The target is an alkyl hydroperoxide reductase subunit C/thiol specific antioxidant domain-containing protein from Chloroflexota: MSNTEQSHGPVLEAGQIIPAFTLPGADGMPHSPWDYKQRDHVVLLFAPGGASSEAHSLLRTYAQHYAEFREEQCALLAITPDPVLKNLQVQEELRLPFALLSDAQGKVVARYTQWDASTHELTPCIVLADRYSALYQRWLAPTIAGLPPVQELLDSLQYLNKLCTP

The starting design is a 77-residue minibinder: GLSKEEQEEILRDGLKDFMREALKMGLKERIEYIKEGIELYSEISKFVNVDEQVIEDKKDFMEDRLEEVEAVYKAQQ

Structure prediction before any mutation:
Amino acid sequence: MSNTEQSHGPVLEAGQIIPAFTLPGADGMPHSPWDYKQRDHVVLLFAPGGASSEAHSLLRTYAQHYAEFREEQCALLAITPDPVLKNLQVQEELRLPFALLSDAQGKVVARYTQWDASTHELTPCIVLADRYSALYQRWLAPTIAGLPPVQELLDSLQYLNKLCTP
Amino acid sequence: GLSKEEQEEILRDGLKDFMREALKMGLKERIEYIKEGIELYSEISKFVNVDEQVIEDKKDFMEDRLEEVEAVYKAQQ
């Protein structure tokens, strides 16, 4: 059993190519983690919707550290189960430097973490995939507070980059 | 010829251009435009050398947008 599956969720194994998807950003335009193949690693942030103060705090934290992710050649994509217009409001309010993607029906969310369609809730999840779209680490937690701090993500990313250089 | 990666980039950029145009349209015209786009992707899949998921992913995106626009249009009728 992988250490990335502390709570019940879909099976994703280290080294697996992450499921492809395309979702609309806050401007309605398509975004996909596969767009970064052979260029950047990618972090996917699956956050609860509904203007959760915890989700906003998570997004702000990653926004504050975004330059550090870019220095390590890593893109960020955040995904919520909210409609595009709600995500636009959040992206403008928080001035996010990365895309905030809408998965209003939970179709993509359900391939990466737990999804409860009756409550419209996802289990918070962070995915780090390398520049070949292969899963490096996934974290799930019942609440955002249970996710690793951003510095742990940056440490993991820096280690990943050391593995890719001579 | 174009590499697999170059063809994928063209399809990605094409979808962006397509959606940019679609979002300028009124709902009724947008519905027909998206239907045409889905048919186009079905037809060009025969002539490209890309991972099957790339084509299906883009079609799924367009189908989801179509359902959304159709629902809004119907609600306004």

The site centres on target strand residues Leu23, Pro24, Met29 and Pro30, a nonpolar patch bordered by polar residues such as Thr22, Asp35 and Lys107. The binder meets it with helices 1 and 3. All structures and binding outcomes here are computational estimates, and none has been measured. Each candidate is compared with the parent, meaning the best design so far, and swaps are always in the binder.

The first candidate is E9D, shortening a helix 1 glutamate that has no consistent target contact. Predicted binding is essentially unchanged, so the parent stays. The aspartate doesn't engage the target either, which probably explains the tie.

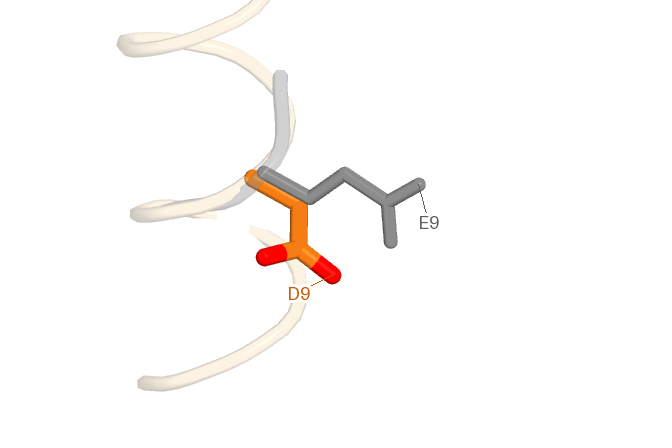
E9D, with the old side chain gray and the new one orange; target residues, blue in other close-ups, are too distant to appear. Only one of the repeated predictions is pictured each time, with dashes for its possible hydrogen bonds; the description keeps to bonds found in a majority of the models.

Next come E5A, K16R and F61A. On helix 1, Glu5 grazes target Gln38 and Lys16 lies against target Met29 and Pro30; on helix 3, Phe61 covers target Thr22, Leu23, Pro24 and Pro30. Predicted affinity decreases sharply, and no reliable binding arrangement emerges. Removing the ring plausibly leaves a gap over the nonpolar patch, though the swaps can't be separated here.

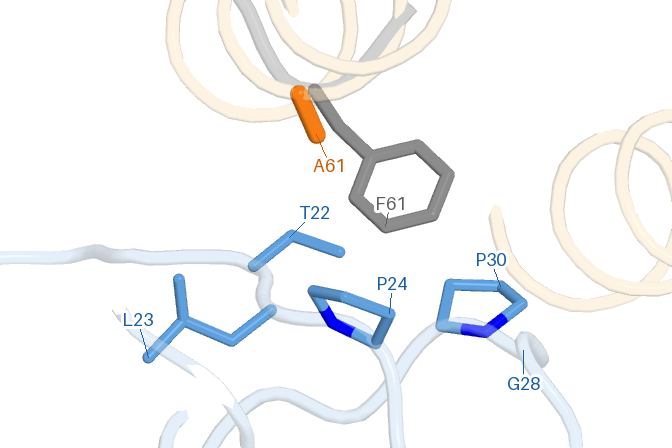
F61A overlaid on the parent's pose, by target Thr22, Leu23, Pro24, Gly28 and Pro30.

F61V alone replaces that same ring with a small, branched hydrophobe. It is expected to hurt badly, and again the binder can't be placed with confidence. Hydrophobicity alone seems insufficient: valine probably lacks the reach and flat face to span the patch.

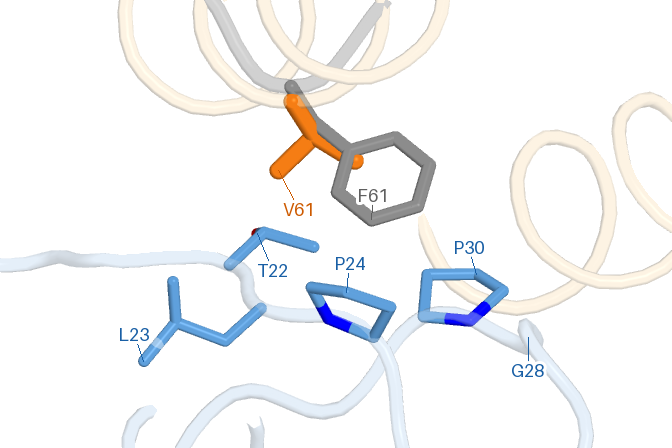
F61V overlaid on the parent's pose, by target Thr22, Leu23, Pro24, Gly28 and Pro30.

R65V changes a helix 3 arginine resting on target Pro24. Predicted binding is stronger, making this the new parent. Valine keeps the proline contact, and a compact, uncharged group may suit that surface better. Helix 1 contacts also shift: binder Met19 and Leu23 reach target Met29, while binder Lys16 trades target Pro30 for a salt bridge to Asp35.

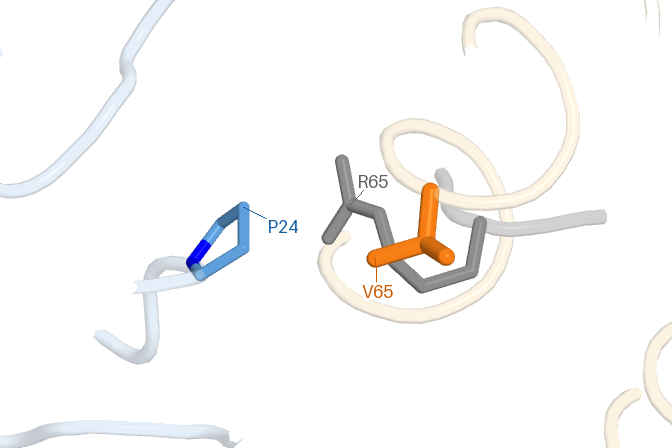
R65V beside target Pro24.

The next candidate combines R20V, D57H and F61W. Binder Arg20 touches target Met29, binder Asp57 contacts target Phe21 and hydrogen-bonds to Thr22, and binder Phe61 covers the central patch. Predicted affinity decreases steeply, leaving no trustworthy pose, and the parent stands. Tryptophan may be too bulky where valine was too small, but either accompanying swap could also be responsible.

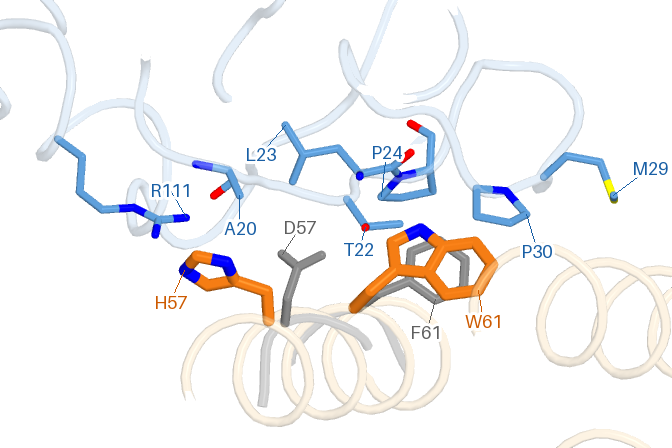
F61W and D57H overlaid on the parent's pose, near target Thr22, Pro24, Pro30 and Arg111.

E9D returns alongside D64Q and Q76L. Binder Glu9 and Gln76 make no regular target contact, while Asp64 on helix 3 sits near the target's likewise negative Asp103. The set is expected to help, and all three swaps carry forward. Binder Gln64 lies against target Pro24 and hydrogen-bonds to Ser102, including its backbone; the other two new residues stay off the interface. Replacing charge repulsion with a neutral amide's hydrogen bonds is a plausible explanation, although D64Q is never tested alone.

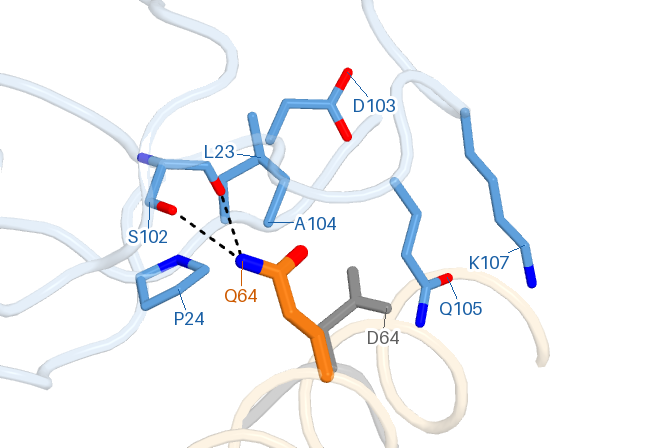
D64Q among target Pro24, Ser102, Asp103, Ala104 and Lys107.

D57L, Q64I and E68I all fall on helix 3. Binder Asp57 touches target Phe21, Gln64 makes the bonds just described, and binder Glu68 contacts target Pro83 and Val84, hydrogen-bonding to the latter's backbone. Predicted binding is much weaker, so the swaps are dropped. The new side chains still meet the target, Leu57 at Ala20 and Phe21, Ile64 at Pro24 and Ile68 at Val84, but none can hydrogen-bond. Their packing apparently fails to replace the polar interactions.

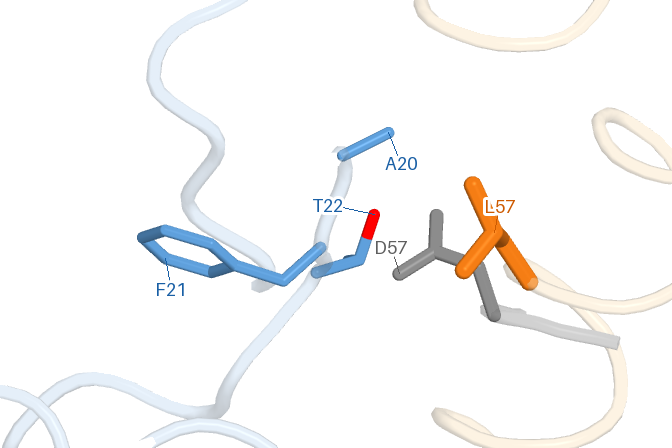
D57L beside target Ala20, Phe21 and Thr22.

Now take R12Y, E67M and E68Y. Arg12 on helix 1 touches target Trp34 and pairs with Asp35, binder Glu67 hydrogen-bonds to target Gln105, and binder Glu68 sits at target Pro83 and Val84. Predicted affinity increases, and this candidate becomes the parent. Tyr12 spreads across target Thr22, Pro30, Ser32 and Asp35, hydrogen-bonding to Asp35 and the backbones of Pro30 and Ser32. Tyr68 covers Val84, Leu85 and Leu88 on a target helix, while Met67 has no lasting contact. Both rings may contribute by covering more surface, but their shares are unresolved.

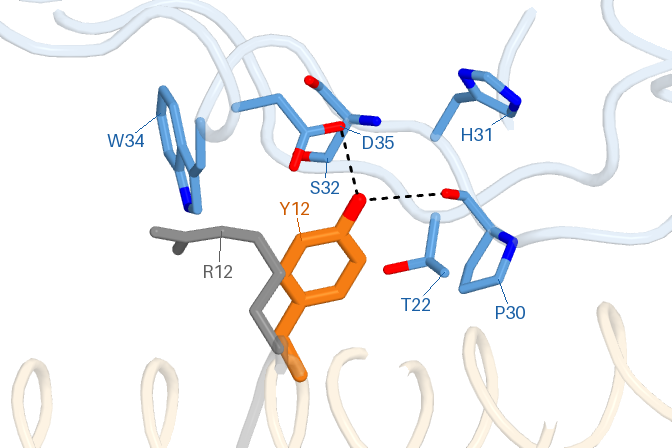
R12Y among target Thr22, Pro30, Ser32, Trp34 and Asp35.

Y12M, R20S and Q53I replace that helix 1 tyrosine, the arginine on target Met29, and a helix 3 glutamine touching target Arg111. Together they are expected to hurt greatly, and none is kept. There is no dependable pose to inspect. Methionine lacks tyrosine's ring and hydroxyl, which could matter, as could either other swap.

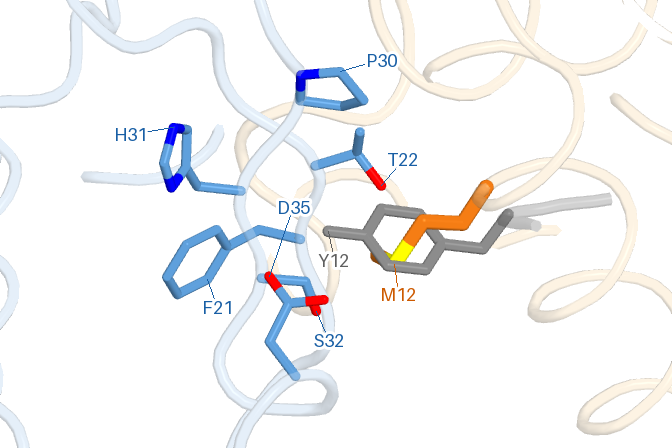
Y12M overlaid on the parent's pose, near target Thr22, Pro30, Ser32 and Asp35.

K16Y changes the lysine that now touches target Pro30 and forms a salt bridge with Asp35. Predicted binding holds about level, and the parent remains. Tyrosine gives up the charge pair and lies on target Met29 and Pro30, so added packing may offset the lost attraction.

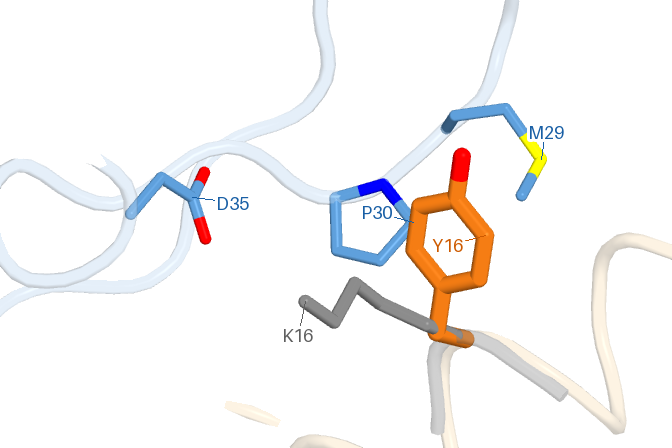
K16Y beside target Met29, Pro30 and Asp35.

Another candidate carries M19P, K58F and D60E. Met19 on helix 1 rests on target Met29 and Pro30; on helix 3, Lys58 hydrogen-bonds to target Thr22 and Asp60 pairs with target Lys107. Predicted affinity decreases heavily, so the parent is retained. The binder adopts a different pose, with Pro19 against target Tyr159, joined by a backbone hydrogen bond, and neither Phe58 nor Glu60 engaged. Proline lacks the amide hydrogen a helix relies on and may distort helix 1, though the other swaps confound that reading.

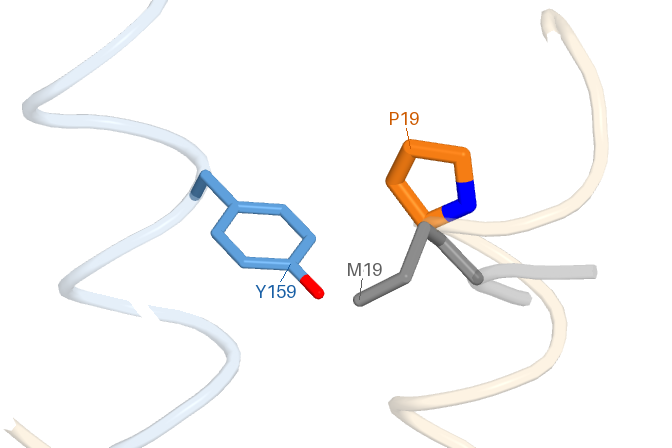
M19P near target Tyr159, with the parent overlaid on the candidate's pose.

Y12R, L15R and D60N alter the tyrosine bonded to target Asp35, a helix 1 leucine on target Pro30, and the partner of target Lys107. Predicted binding is far weaker, with no convincing placement, and the set is discarded. Earlier parents accommodate Arg12, so that reversal seems an incomplete explanation. Putting a charge against the target's proline, or losing the salt bridge, may add to the cost.

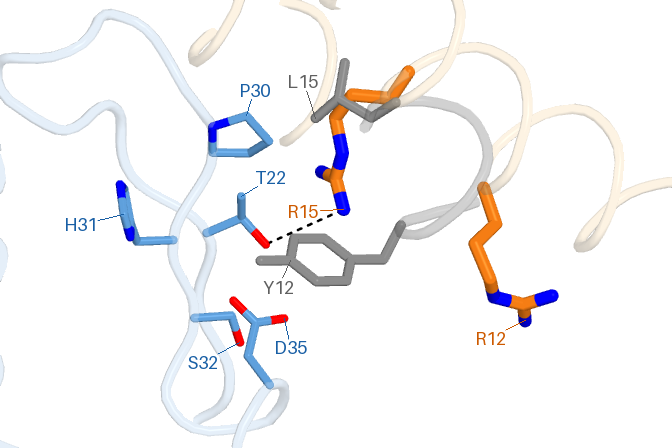
Y12R and L15R near target Thr22, Pro30, His31, Ser32 and Asp35.

E5D shortens the glutamate that now forms a salt bridge with target Lys37. It is expected to make little difference and isn't adopted. Aspartate touches target Trp34 instead, suggesting that this peripheral charge pair is replaceable.

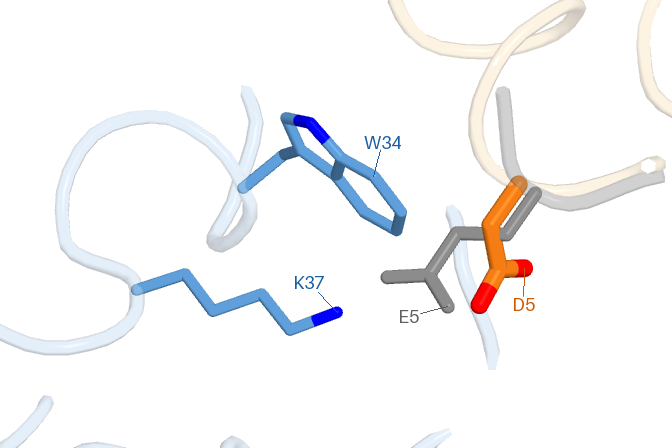
E5D beside target Trp34 and Lys37.

K16R, R20M and Y68S change the lysine at target Pro30 and Asp35, the arginine at target Met29, and the tyrosine over target Val84, Leu85 and Leu88. Predicted affinity is about the same, leaving the parent in place. Arg16 keeps target Pro30, Met20 keeps target Met29, and Ser68 retains only target Val84, while binder Val72 picks up target Leu85. The ring at position 68 therefore looks dispensable in this combination, perhaps because other packing compensates.

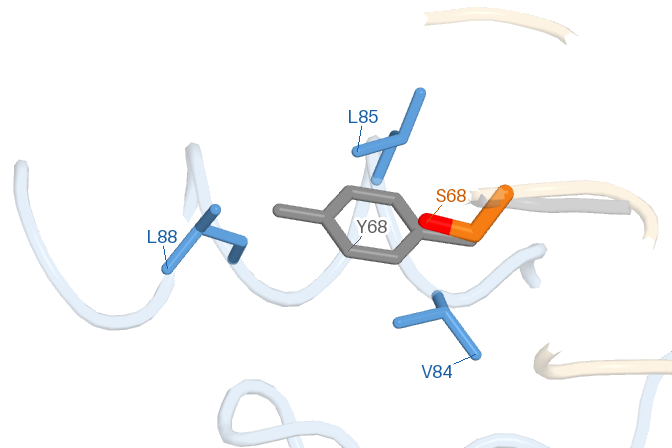
Y68S beside target Val84, Leu85 and Leu88.

E5T, Y12F and V65L replace the partner of target Lys37, the tyrosine bonded to target Pro30, Ser32 and Asp35, and a valine now just brushing target Pro24 and Gly28. Predicted binding is weaker, and the parent stays. Phe12 keeps similar packing but loses the hydrogen bonds, and Thr5 has no stable contact. Leu65 meets target Pro24, Gly28 and Val84, while binder Tyr68 loses target Leu88. The missing hydroxyl is a reasonable suspect, though its effect isn't isolated.

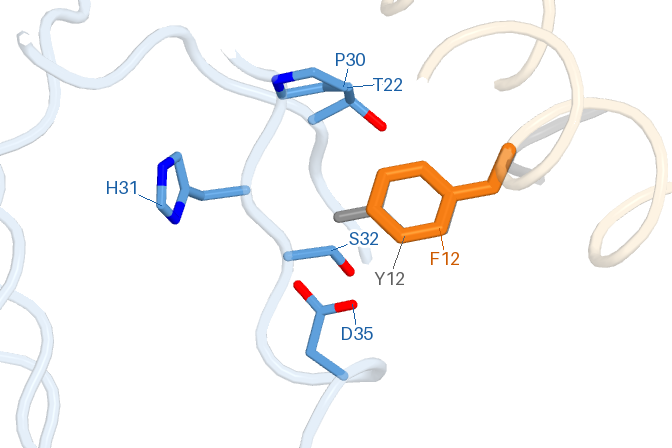
Y12F among target Thr22, Pro30, His31, Ser32 and Asp35.

The best design overall carries E9D, R12Y, D64Q, R65V, E67M, E68Y and Q76L. Its interface is confidently modelled, and its predicted binding is much stronger than the starting design's.

Its sequence is: GLSKEEQEDILYDGLKDFMREALKMGLKERIEYIKEGIELYSEISKFVNVDEQVIEDKKDFMEQVLMYVEAVYKALQ

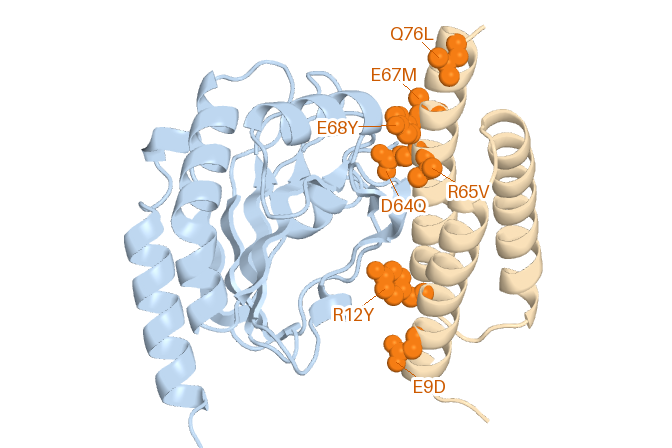
The final complex, with the target pale blue, the binder pale orange and side chains that differ from the start as orange spheres.

For this target, the predictions favor a fitted nonpolar centre with polar partners around it. The clearest preference is phenylalanine at binder position 61, spanning target Thr22, Leu23, Pro24, Met29 and Pro30, with binder Leu15, Met19 and Leu23 packing alongside. Valine is preferred to arginine at binder position 65. Evidence from combined swaps also favors tyrosine at 12, which both packs and hydrogen-bonds, and a neutral amide at 64, near target Ser102 and Asp103.

Along helix 3, the favored design keeps Asp57 and Asp60 opposite target Arg111 and Lys107, and Lys58 bonded to target Thr22. Binder positions 5, 9, 16 and, in combination, 68 appear more forgiving. The predictions argue most directly against shrinking Phe61. More tentatively, they argue against enlarging it, putting proline in helix 1, placing a charge at position 15, or trading helix 3's hydrogen-bonding and charged groups wholesale for aliphatic ones.